# Swapping side chains on a minibinder for an HTH cro/C1-type protein

The target is an HTH cro/C1-type domain-containing protein from Acidobacteriota, possibly just one domain of it. Its site is mostly helical, with hydrophobic side chains among charged ones, and includes an acidic loop.

Target sequence: MTDKVKELRKSKGLTQKEFADILGININTVAQAESYRQNYTIKLLRKISEKFNVPMRWFFDEPGDLDDTGVYKILDRFDYKKKTKVKEIVERLDKAEIDDIDVIIQLLDKLTRK

Starting binder, 64 residues with two helices: PSIEVLKLMIFIVEILIEIILRRIEEAEDEGDDERERRAMRVLGSAIDLKRALRRALREEEEEQ

Predicted starting complex, target first:
């Protein structure tokens, strides 16, 4: 797993202390994440996303892949009528419980594998 | 699956990842540790699936 947060910090030329100061967090939190296999919380990742204008999805992408970010950027590829239908579908999925989303993922995984 | 189907599946999975991230935030805000752990597990499954789909798409495009 690539440490996307460490990559982001280094790309901005920031020390661990400077990064922690910008985020308003303890430097130990940054050091533990970069040296020991403790992960940033989702709340902290969201804070980083907002501070550095990086979509949340980016933290989970492969380092070498350049692809679309965020649902809204993907939506811009559709014409107006299709964009409205896709928004409706996304809104219905957004109301789904996590267990139902899990079922959808398992179904898609089964279709990908034999 | 065809190249077009693989692209559609990747699109769907990316939308689901955004939704799962929101579910995780909701569970954290409510202090519901069980729901948070379950949502984190589903996130991991979605990420693994996206990687497998991207690999399959790359292989299919190379066989053109």
């Amino acid at each position: 797993m690539t440490d996307k947060v460490k990559e982001l910090r280094k790309s901005k030329g920031l020390t661990q202390k400077e990064f922690a100061d910008i985020l308003g967090i303890n430097i130990n939190t940054v050091a533990q994440a970069e040296s020991y296999r403790q992960n940033y919380t989702i709340k902290l990742l969201r804070k980083i996303s907002e501070k550095f204008n990086v979509p949340m999805r980016w933290f989970f992408d492969e380092p070498g892949d350049l692809d679309d970010t965020g649902v809204y950027k993907i939506l811009d590829r559709f014409d107006y009528k299709k964009k409205t239908k896709v928004k409706e579908i996304v809104e219905r999925l957004d109301k789904a419980e996590i267990d139902d989303i899990d079922v959808i993922i398992q179904l898609l995984d089964k279709l990908t594998r034999k | 699956p065809s190249i077009e189907v693989l692209k559609l599946m990747i699109f769907i999975v990316e939308i689901l990842i955004e939704i799962i991230l929101r579910r995780i935030e909701e569970a954290e805000d409510e202090g519901d540790d069980e729901r948070e752990r379950r949502a984190m597990r589903v996130l991991g499954s979605a990420i693994d699936l996206k990687r497998a789909l991207r690999r399959a798409l790359r292989e299919e495009e190379e066989e053109q």

All structures and binding outcomes here are computed predictions, not laboratory measurements. Each trial alters the binder and is compared with the parent sequence, meaning the best design so far.

## Trial 1: L to A at position 53

Problem: Does shortening this helix 2 side chain matter?

Solution: Predicted affinity is about the same, so the parent sequence stays. Leucine rests against the target's T112, which alanine only grazes. That contact seems to contribute little.

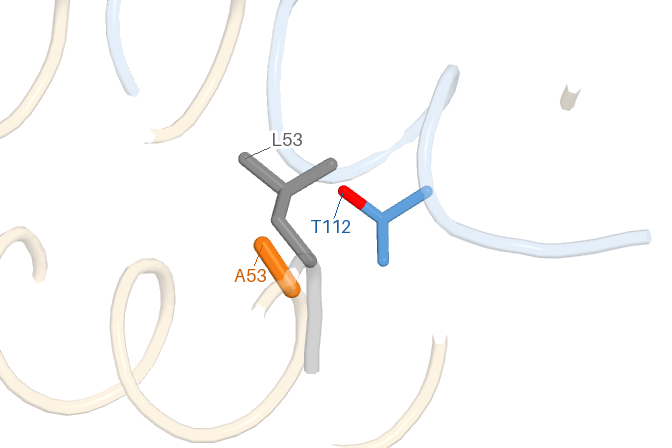
The L to A swap at position 53 beside target T112, with the old side chain gray, the new one orange and target residues blue. These views use one predicted model apiece and draw its polar contacts as dashes; only those that persist from model to model count as bonds in the text.

## Trial 2: D to E at position 29

Problem: What does a longer acid do here in helix 1?

Solution: The prediction is essentially level, and the swap is dropped. Aspartate forms a salt bridge with the target's K43, while glutamate finds no lasting partner. The bridge appears dispensable in this design.

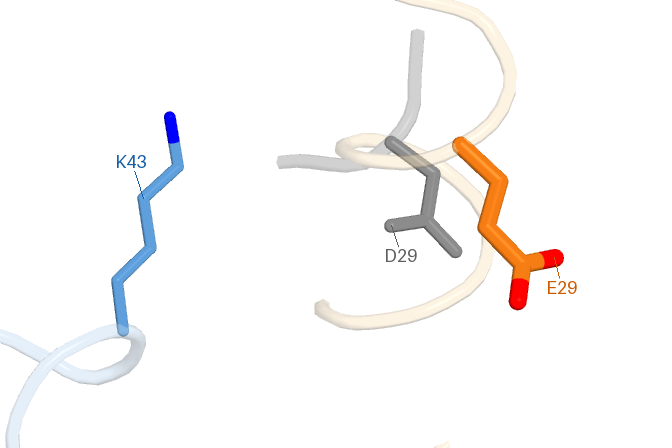
The D to E swap at position 29, with target K43.

## Trial 3: I to S at position 19

Problem: How does a small polar residue fare in mid-helix 1?

Solution: Predicted affinity increases, and this becomes the parent sequence. Isoleucine lies against the target's L93, D94 and I101. Serine instead hydrogen-bonds to the backbone of L93 and D94, while binder I15 gains contact with target L93, and binder L16 with target I104 and I105. A small hydroxyl probably satisfies the backbone and lets its neighbours settle closer.

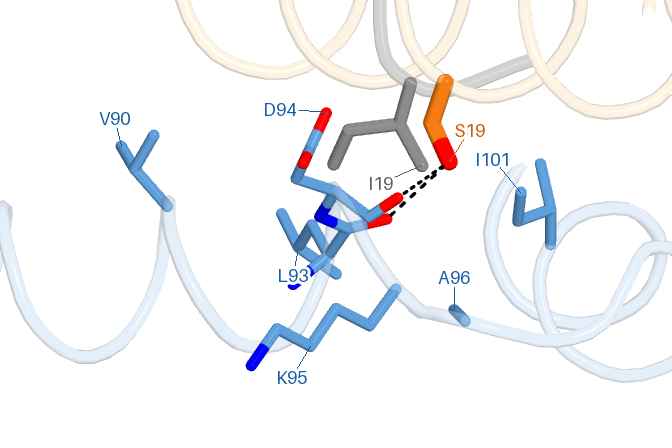
The I to S swap at position 19, with target L93, D94 and I101.

## Trial 4: E to R at position 26

Problem: What follows from reversing this helix 1 charge?

Solution: The design is predicted to bind more weakly and is set aside. Glutamate has no stable target contact, and arginine merely brushes the target's D94. Binder I15 loses its hold on target V90 and L93, so the cost may be indirect.

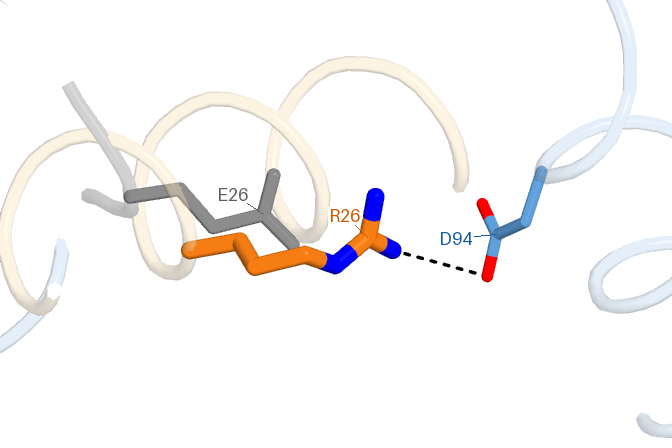
The E to R swap at position 26, with target D94.

## Trial 5: I to V at position 15, L to F at 43, S to R at 45, R to N at 54

Problem: What do these swaps across both helices do?

Solution: Predicted affinity increases greatly, and all four enter the parent sequence. Binder V15 keeps contact with the target's V90 and L93, as binder F43 does with target F60. Positions 45 and 54 previously made only glancing contacts. Now R45 forms a salt bridge with target D102, and N54 sits against target D65 and hydrogen-bonds to the L66 backbone. These polar links may explain the gain, but no swap is tested alone.

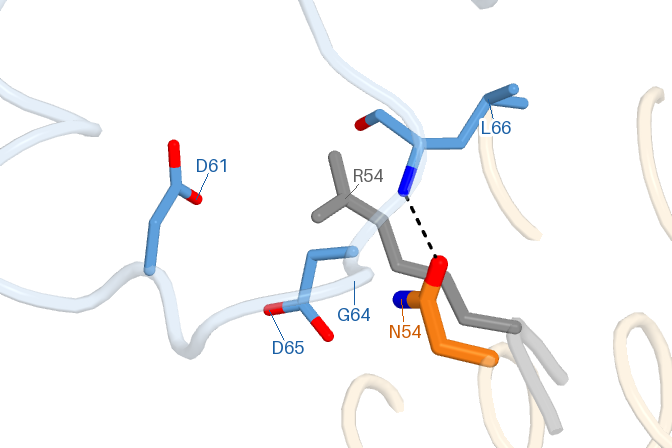
The R to N swap at position 54, with target G64, D65 and L66.

## Trial 6: E to P at position 4, E to T at 18, K to R at 50, N to R at 54

Problem: How does the binder take a proline, a threonine and two arginines?

Solution: It is expected to be a much weaker binder, so none is kept. Proline loses the salt bridge to the target's R77, while threonine adds a hydrogen bond to R57. Binder R50 trades a bridge with target D61 for a bond to the F60 backbone. Binder R54 pairs with target D65 but gives up the L66 backbone bond. The new links apparently fail to repay the losses.

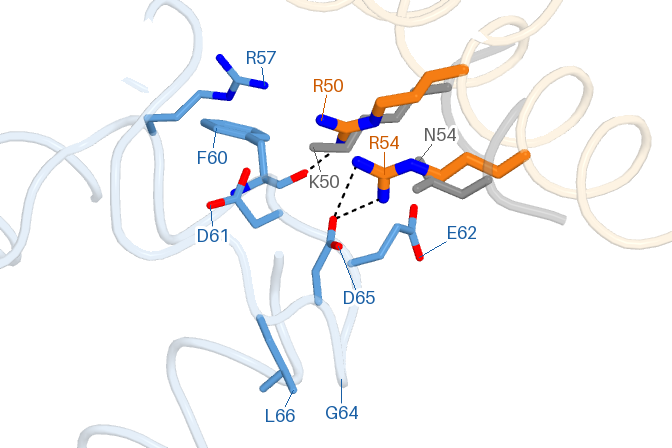
The K to R swap at position 50 and N to R at 54, with target F60, D61, D65 and L66.

## Trial 7: I to F at position 12, S to V at 19, I to V at 20, V to N at 42

Problem: What happens when these residues facing hydrophobic patches change?

Solution: The variant comes out far behind in the prediction and is discarded. Binder F12 reaches the target's V86 and I89, but V19 cannot make serine's side-chain hydrogen bonds, and V20 loses target I98. Binder N42 bonds to the target's I98 backbone yet puts a polar amide among isoleucines. Any of these could contribute.

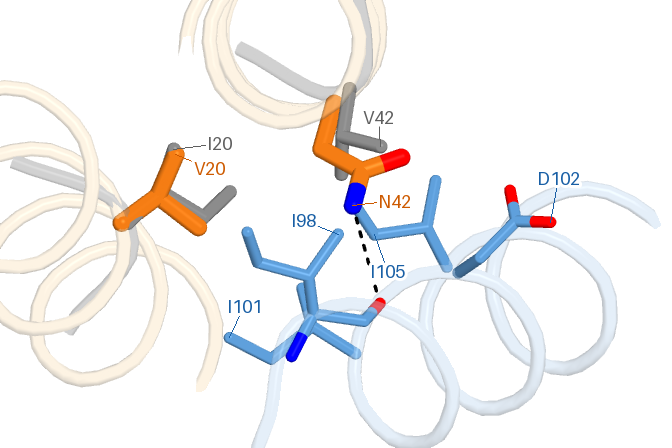
The V to N swap at position 42 and I to V at 20, with target I98, I101, D102 and I105.

## Trial 8: P to I at position 1, E to Q at 14, L to M at 21, R to D at 22

Problem: Does altering charge and shape along helix 1 matter?

Solution: Predicted affinity hardly moves, and the parent sequence stands. Binder D22 turns a like-charge encounter with the target's R46 into a salt bridge. However, binder Q14 loses the bridge to target R57, and M21 loses target F60. Position 1 barely engages either way. Gains and losses may cancel.

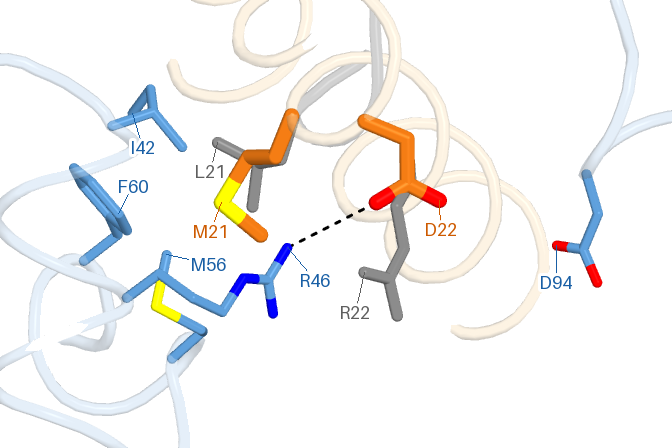
The L to M swap at position 21 and R to D at 22, with target I42, R46, M56 and F60.

## Trial 9: L to G at position 16, E to H at 18, R to K at 51, L to I at 53

Problem: What is the effect of two swaps in each helix?

Solution: By the model, binding is much less likely, and the swaps are dropped. Glycine removes most of leucine's packing against the target's L93, I101 and I104, and may loosen the helix. Binder K51 loses the bridge to target E62, H18 finds no partner, and I53 retains target T112. Glycine is a plausible but unproven cause.

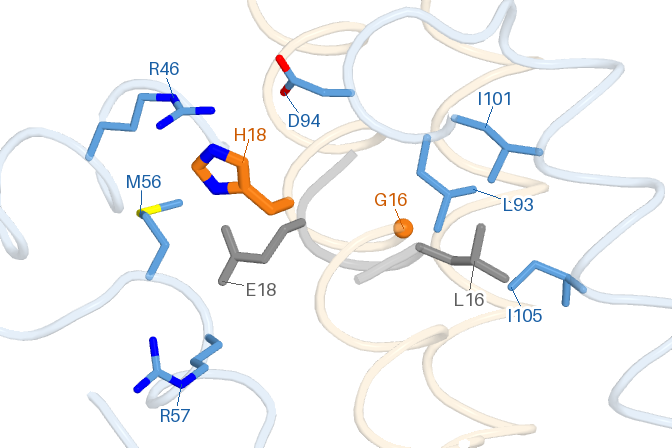
The L to G swap at position 16 and E to H at 18, with target R46, M56, L93 and I101.

## Trial 10: E to K at position 18, R to K at 45, K to H at 50, R to Q at 51

Problem: How does the interface respond to rearranged charges?

Solution: Predicted affinity decreases sharply, leaving the parent sequence in place. The binder shifts on the target. Its K45 still pairs with target D102, and K18 meets target L66, but H50 and Q51 abandon the bridges to target D61 and E62 and lie near Y40. Those bridges may help position helix 2.

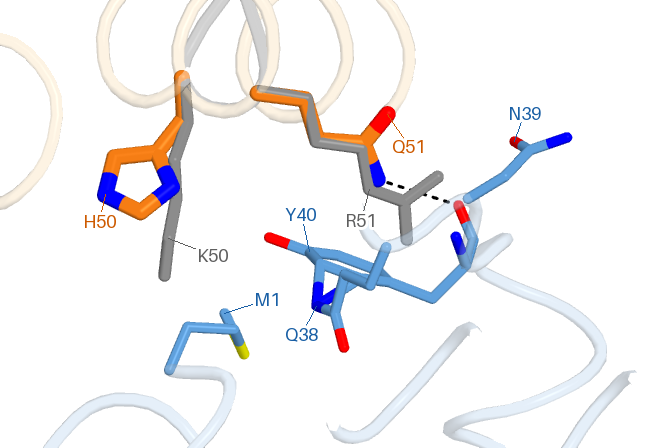
The R to Q swap at position 51 and K to H at 50 near target M1 and Y40, with the old binder overlaid on the new pose.

## Trial 11: E to G at position 28

Problem: What does removing this side chain late in helix 1 do?

Solution: The design is predicted to bind more weakly and is not kept. Glutamate nestles against the target's T41, I42 and K43, hydrogen-bonding to the backbone of the last two. Glycine does neither. The acid probably caps the start of that target helix, where backbone NH groups lack partners.

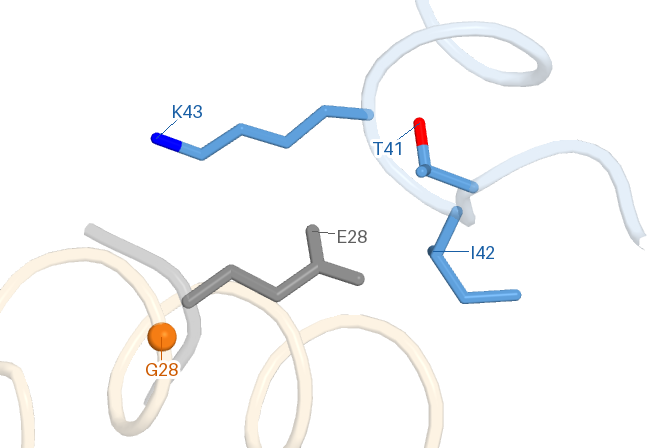
The E to G swap at position 28, with target T41, I42 and K43.

## Trial 12: L to F at position 21

Problem: How does an aromatic ring fare at this helix 1 position?

Solution: The two come out about even in the prediction, so leucine stays. Both side chains touch the target's I42, M56 and F60. This patch seems to accept extra bulk without rewarding it.

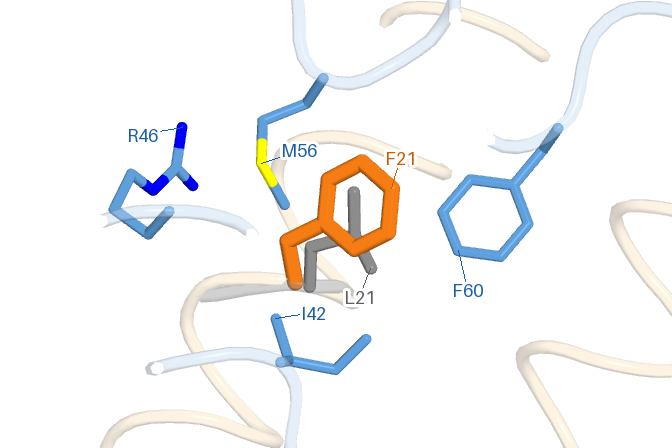
The L to F swap at position 21, with target I42, M56 and F60.

## Trial 13: I to A at position 10, E to Q at 14, E to M at 18, F to M at 43

Problem: What comes of losing two acids and reshaping two hydrophobic residues?

Solution: A much weaker binder is expected, and the set is dropped. Binder A10 nearly loses the target's L66, and Q14 exchanges the bridge with target R57 for contacts with D65 and L66. Binder M18 meets target R57, and M43 retains target F60. Binder F11 also loses target Y72 and L75, so poorer hydrophobic packing may be responsible.

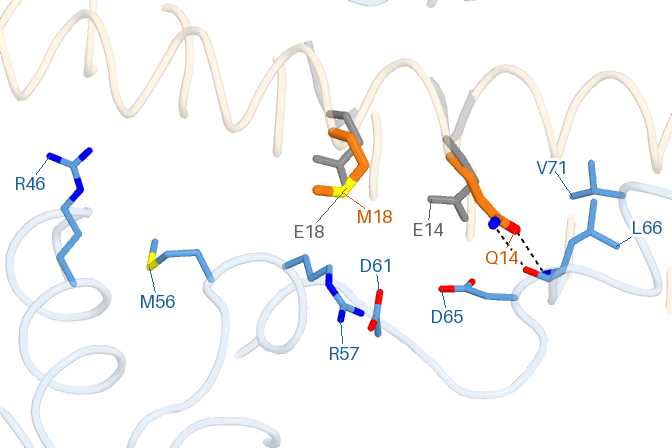
The E to Q swap at position 14 and E to M at 18, with target R57, D65 and L66.

## Trial 14: L to S at position 8, S to T at 19, K to R at 50, L to V at 53

Problem: What do these swaps, three of them conservative, do together?

Solution: Predicted affinity decreases, so the parent sequence continues. Binder S8 loses the target's I74, and T19 lacks serine's backbone bonds despite its hydroxyl, perhaps because its branch interferes. Binder R50 bridges target D61 and D65, and V53 retains target T112, evidently without compensating.

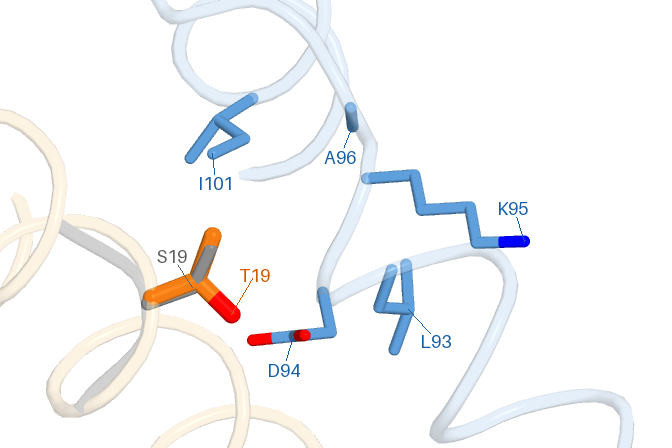
The S to T swap at position 19, with target L93, D94 and I101.

## Trial 15: E to W at position 25

Problem: How does a large ring compare with this helix 1 acid?

Solution: It falls far behind in the prediction and is discarded. Glutamate lies along the target's I42, K43 and R46, forming a salt bridge with R46. Tryptophan touches R46 and M56 but has no charge, and binder L21 loses target F60. Bulk and lost charge probably both hurt.

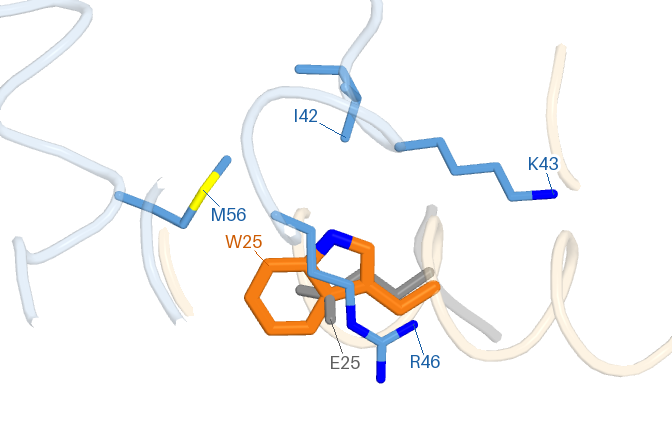
The E to W swap at position 25, with target I42, K43, R46 and M56.

## Trial 16: E to Y at position 59

Problem: Does a tyrosine late in helix 2 matter?

Solution: Predicted affinity is practically unchanged, and glutamate stays. Neither residue holds a contact with the target, which likely explains the indifference.

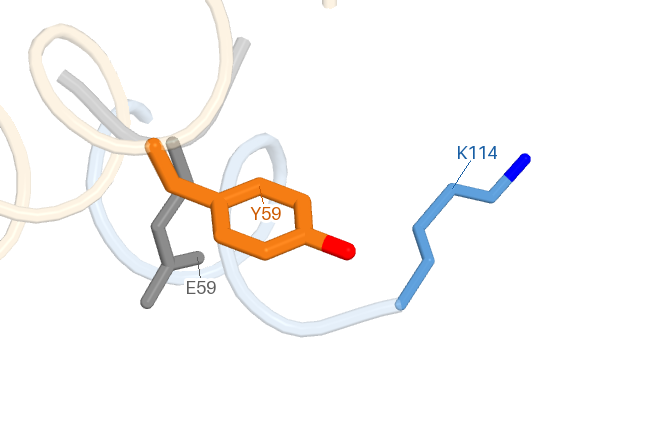
The E to Y swap at position 59, with target K114.

## Trial 17: E to V at position 28

Problem: What does a branched hydrophobic residue do here?

Solution: The model makes binding far less likely, so valine is not adopted. It touches only the target's K43 and, like glycine, lacks glutamate's backbone hydrogen bonds. Distant bridges to target R57 and R77 also vanish, suggesting a wider disturbance.

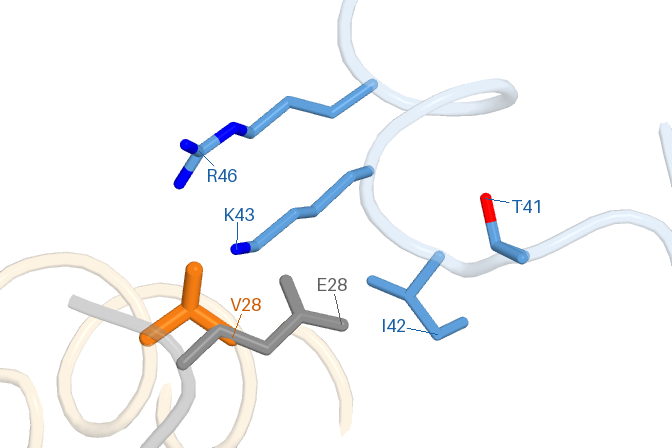
The E to V swap at position 28, with target T41, I42 and K43.

## Trial 18: F to L at position 11, L to M at 16, R to S at 45, N to R at 54

Problem: What happens when two hydrophobic swaps accompany two returns to starting residues?

Solution: The design is predicted to bind much more weakly and is dropped. Phenylalanine spans the target's V71, Y72, L75, V86 and V90, whereas leucine reaches only Y72 and L75. Binder M16 keeps its predecessor's contacts, but S45 loses the bridge to target D102. Binder R54 trades the target's L66 backbone for D65 and D68. The blame cannot be apportioned.

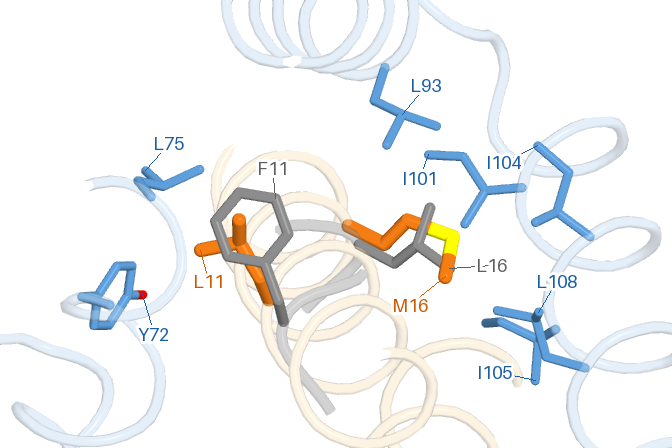
The L to M swap at position 16 and F to L at 11, with target Y72, L75, L93 and I101.

## Trial 19: L to V at position 16

Problem: What does shortening this helix 1 leucine do?

Solution: Predicted affinity decreases, and leucine remains. Valine keeps the target's L93 and gains I105 but loses I101 and I104, while binder S19 loses target D94. Leucine's reach probably helps seat this stretch.

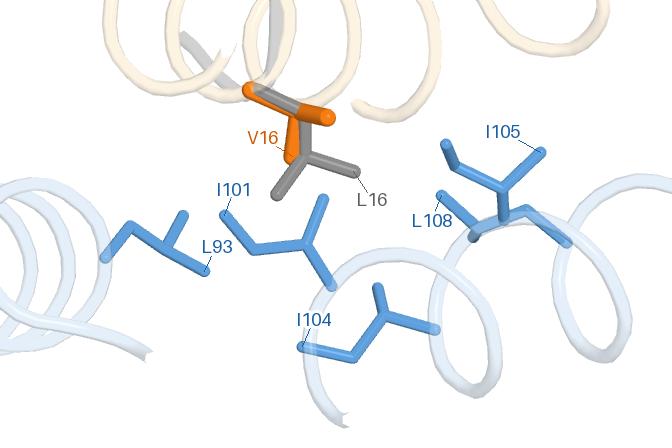
The L to V swap at position 16, with target L93, I101, I104 and I105.

## What the target wants from a binder

The best design comes from trial 5 and also carries the serine from trial 3. It is predicted to bind far more tightly than the start, with a confidently modelled interface.

Final sequence: PSIEVLKLMIFIVEVLIESILRRIEEAEDEGDDERERRAMRVFGRAIDLKRALNRALREEEEEQ

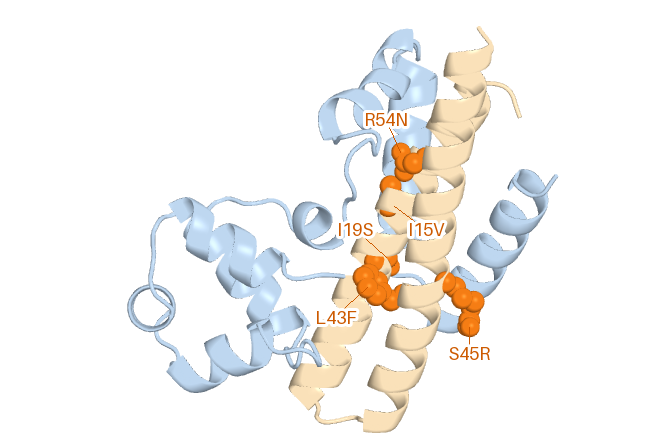
The final complex, with the target pale blue, the binder pale orange and side chains differing from the start as orange spheres.

The predictions favor a hydrophobic face held by well-placed polar groups. Single swaps support serine at binder position 19 for the target's L93 and D94 backbone, and leucine at 16 for the neighbouring hydrophobic patch. They also support glutamates at binder positions 25 and 28, for target R46 and the I42 and K43 backbone respectively.

Grouped swaps suggest, less firmly, keeping binder F11 and I20 on their hydrophobic patches, N54 at the target's L66 backbone, and basic residues at binder positions 45, 50 and 51 opposite target D102, D61 and E62. Binder position 21 accepts leucine or phenylalanine, and 29, 53 and 59 tolerate their single swaps.

The predictions discourage shrinking binder position 16, branching at 19, tryptophan at 25, arginine at 26, and glycine or valine at 28.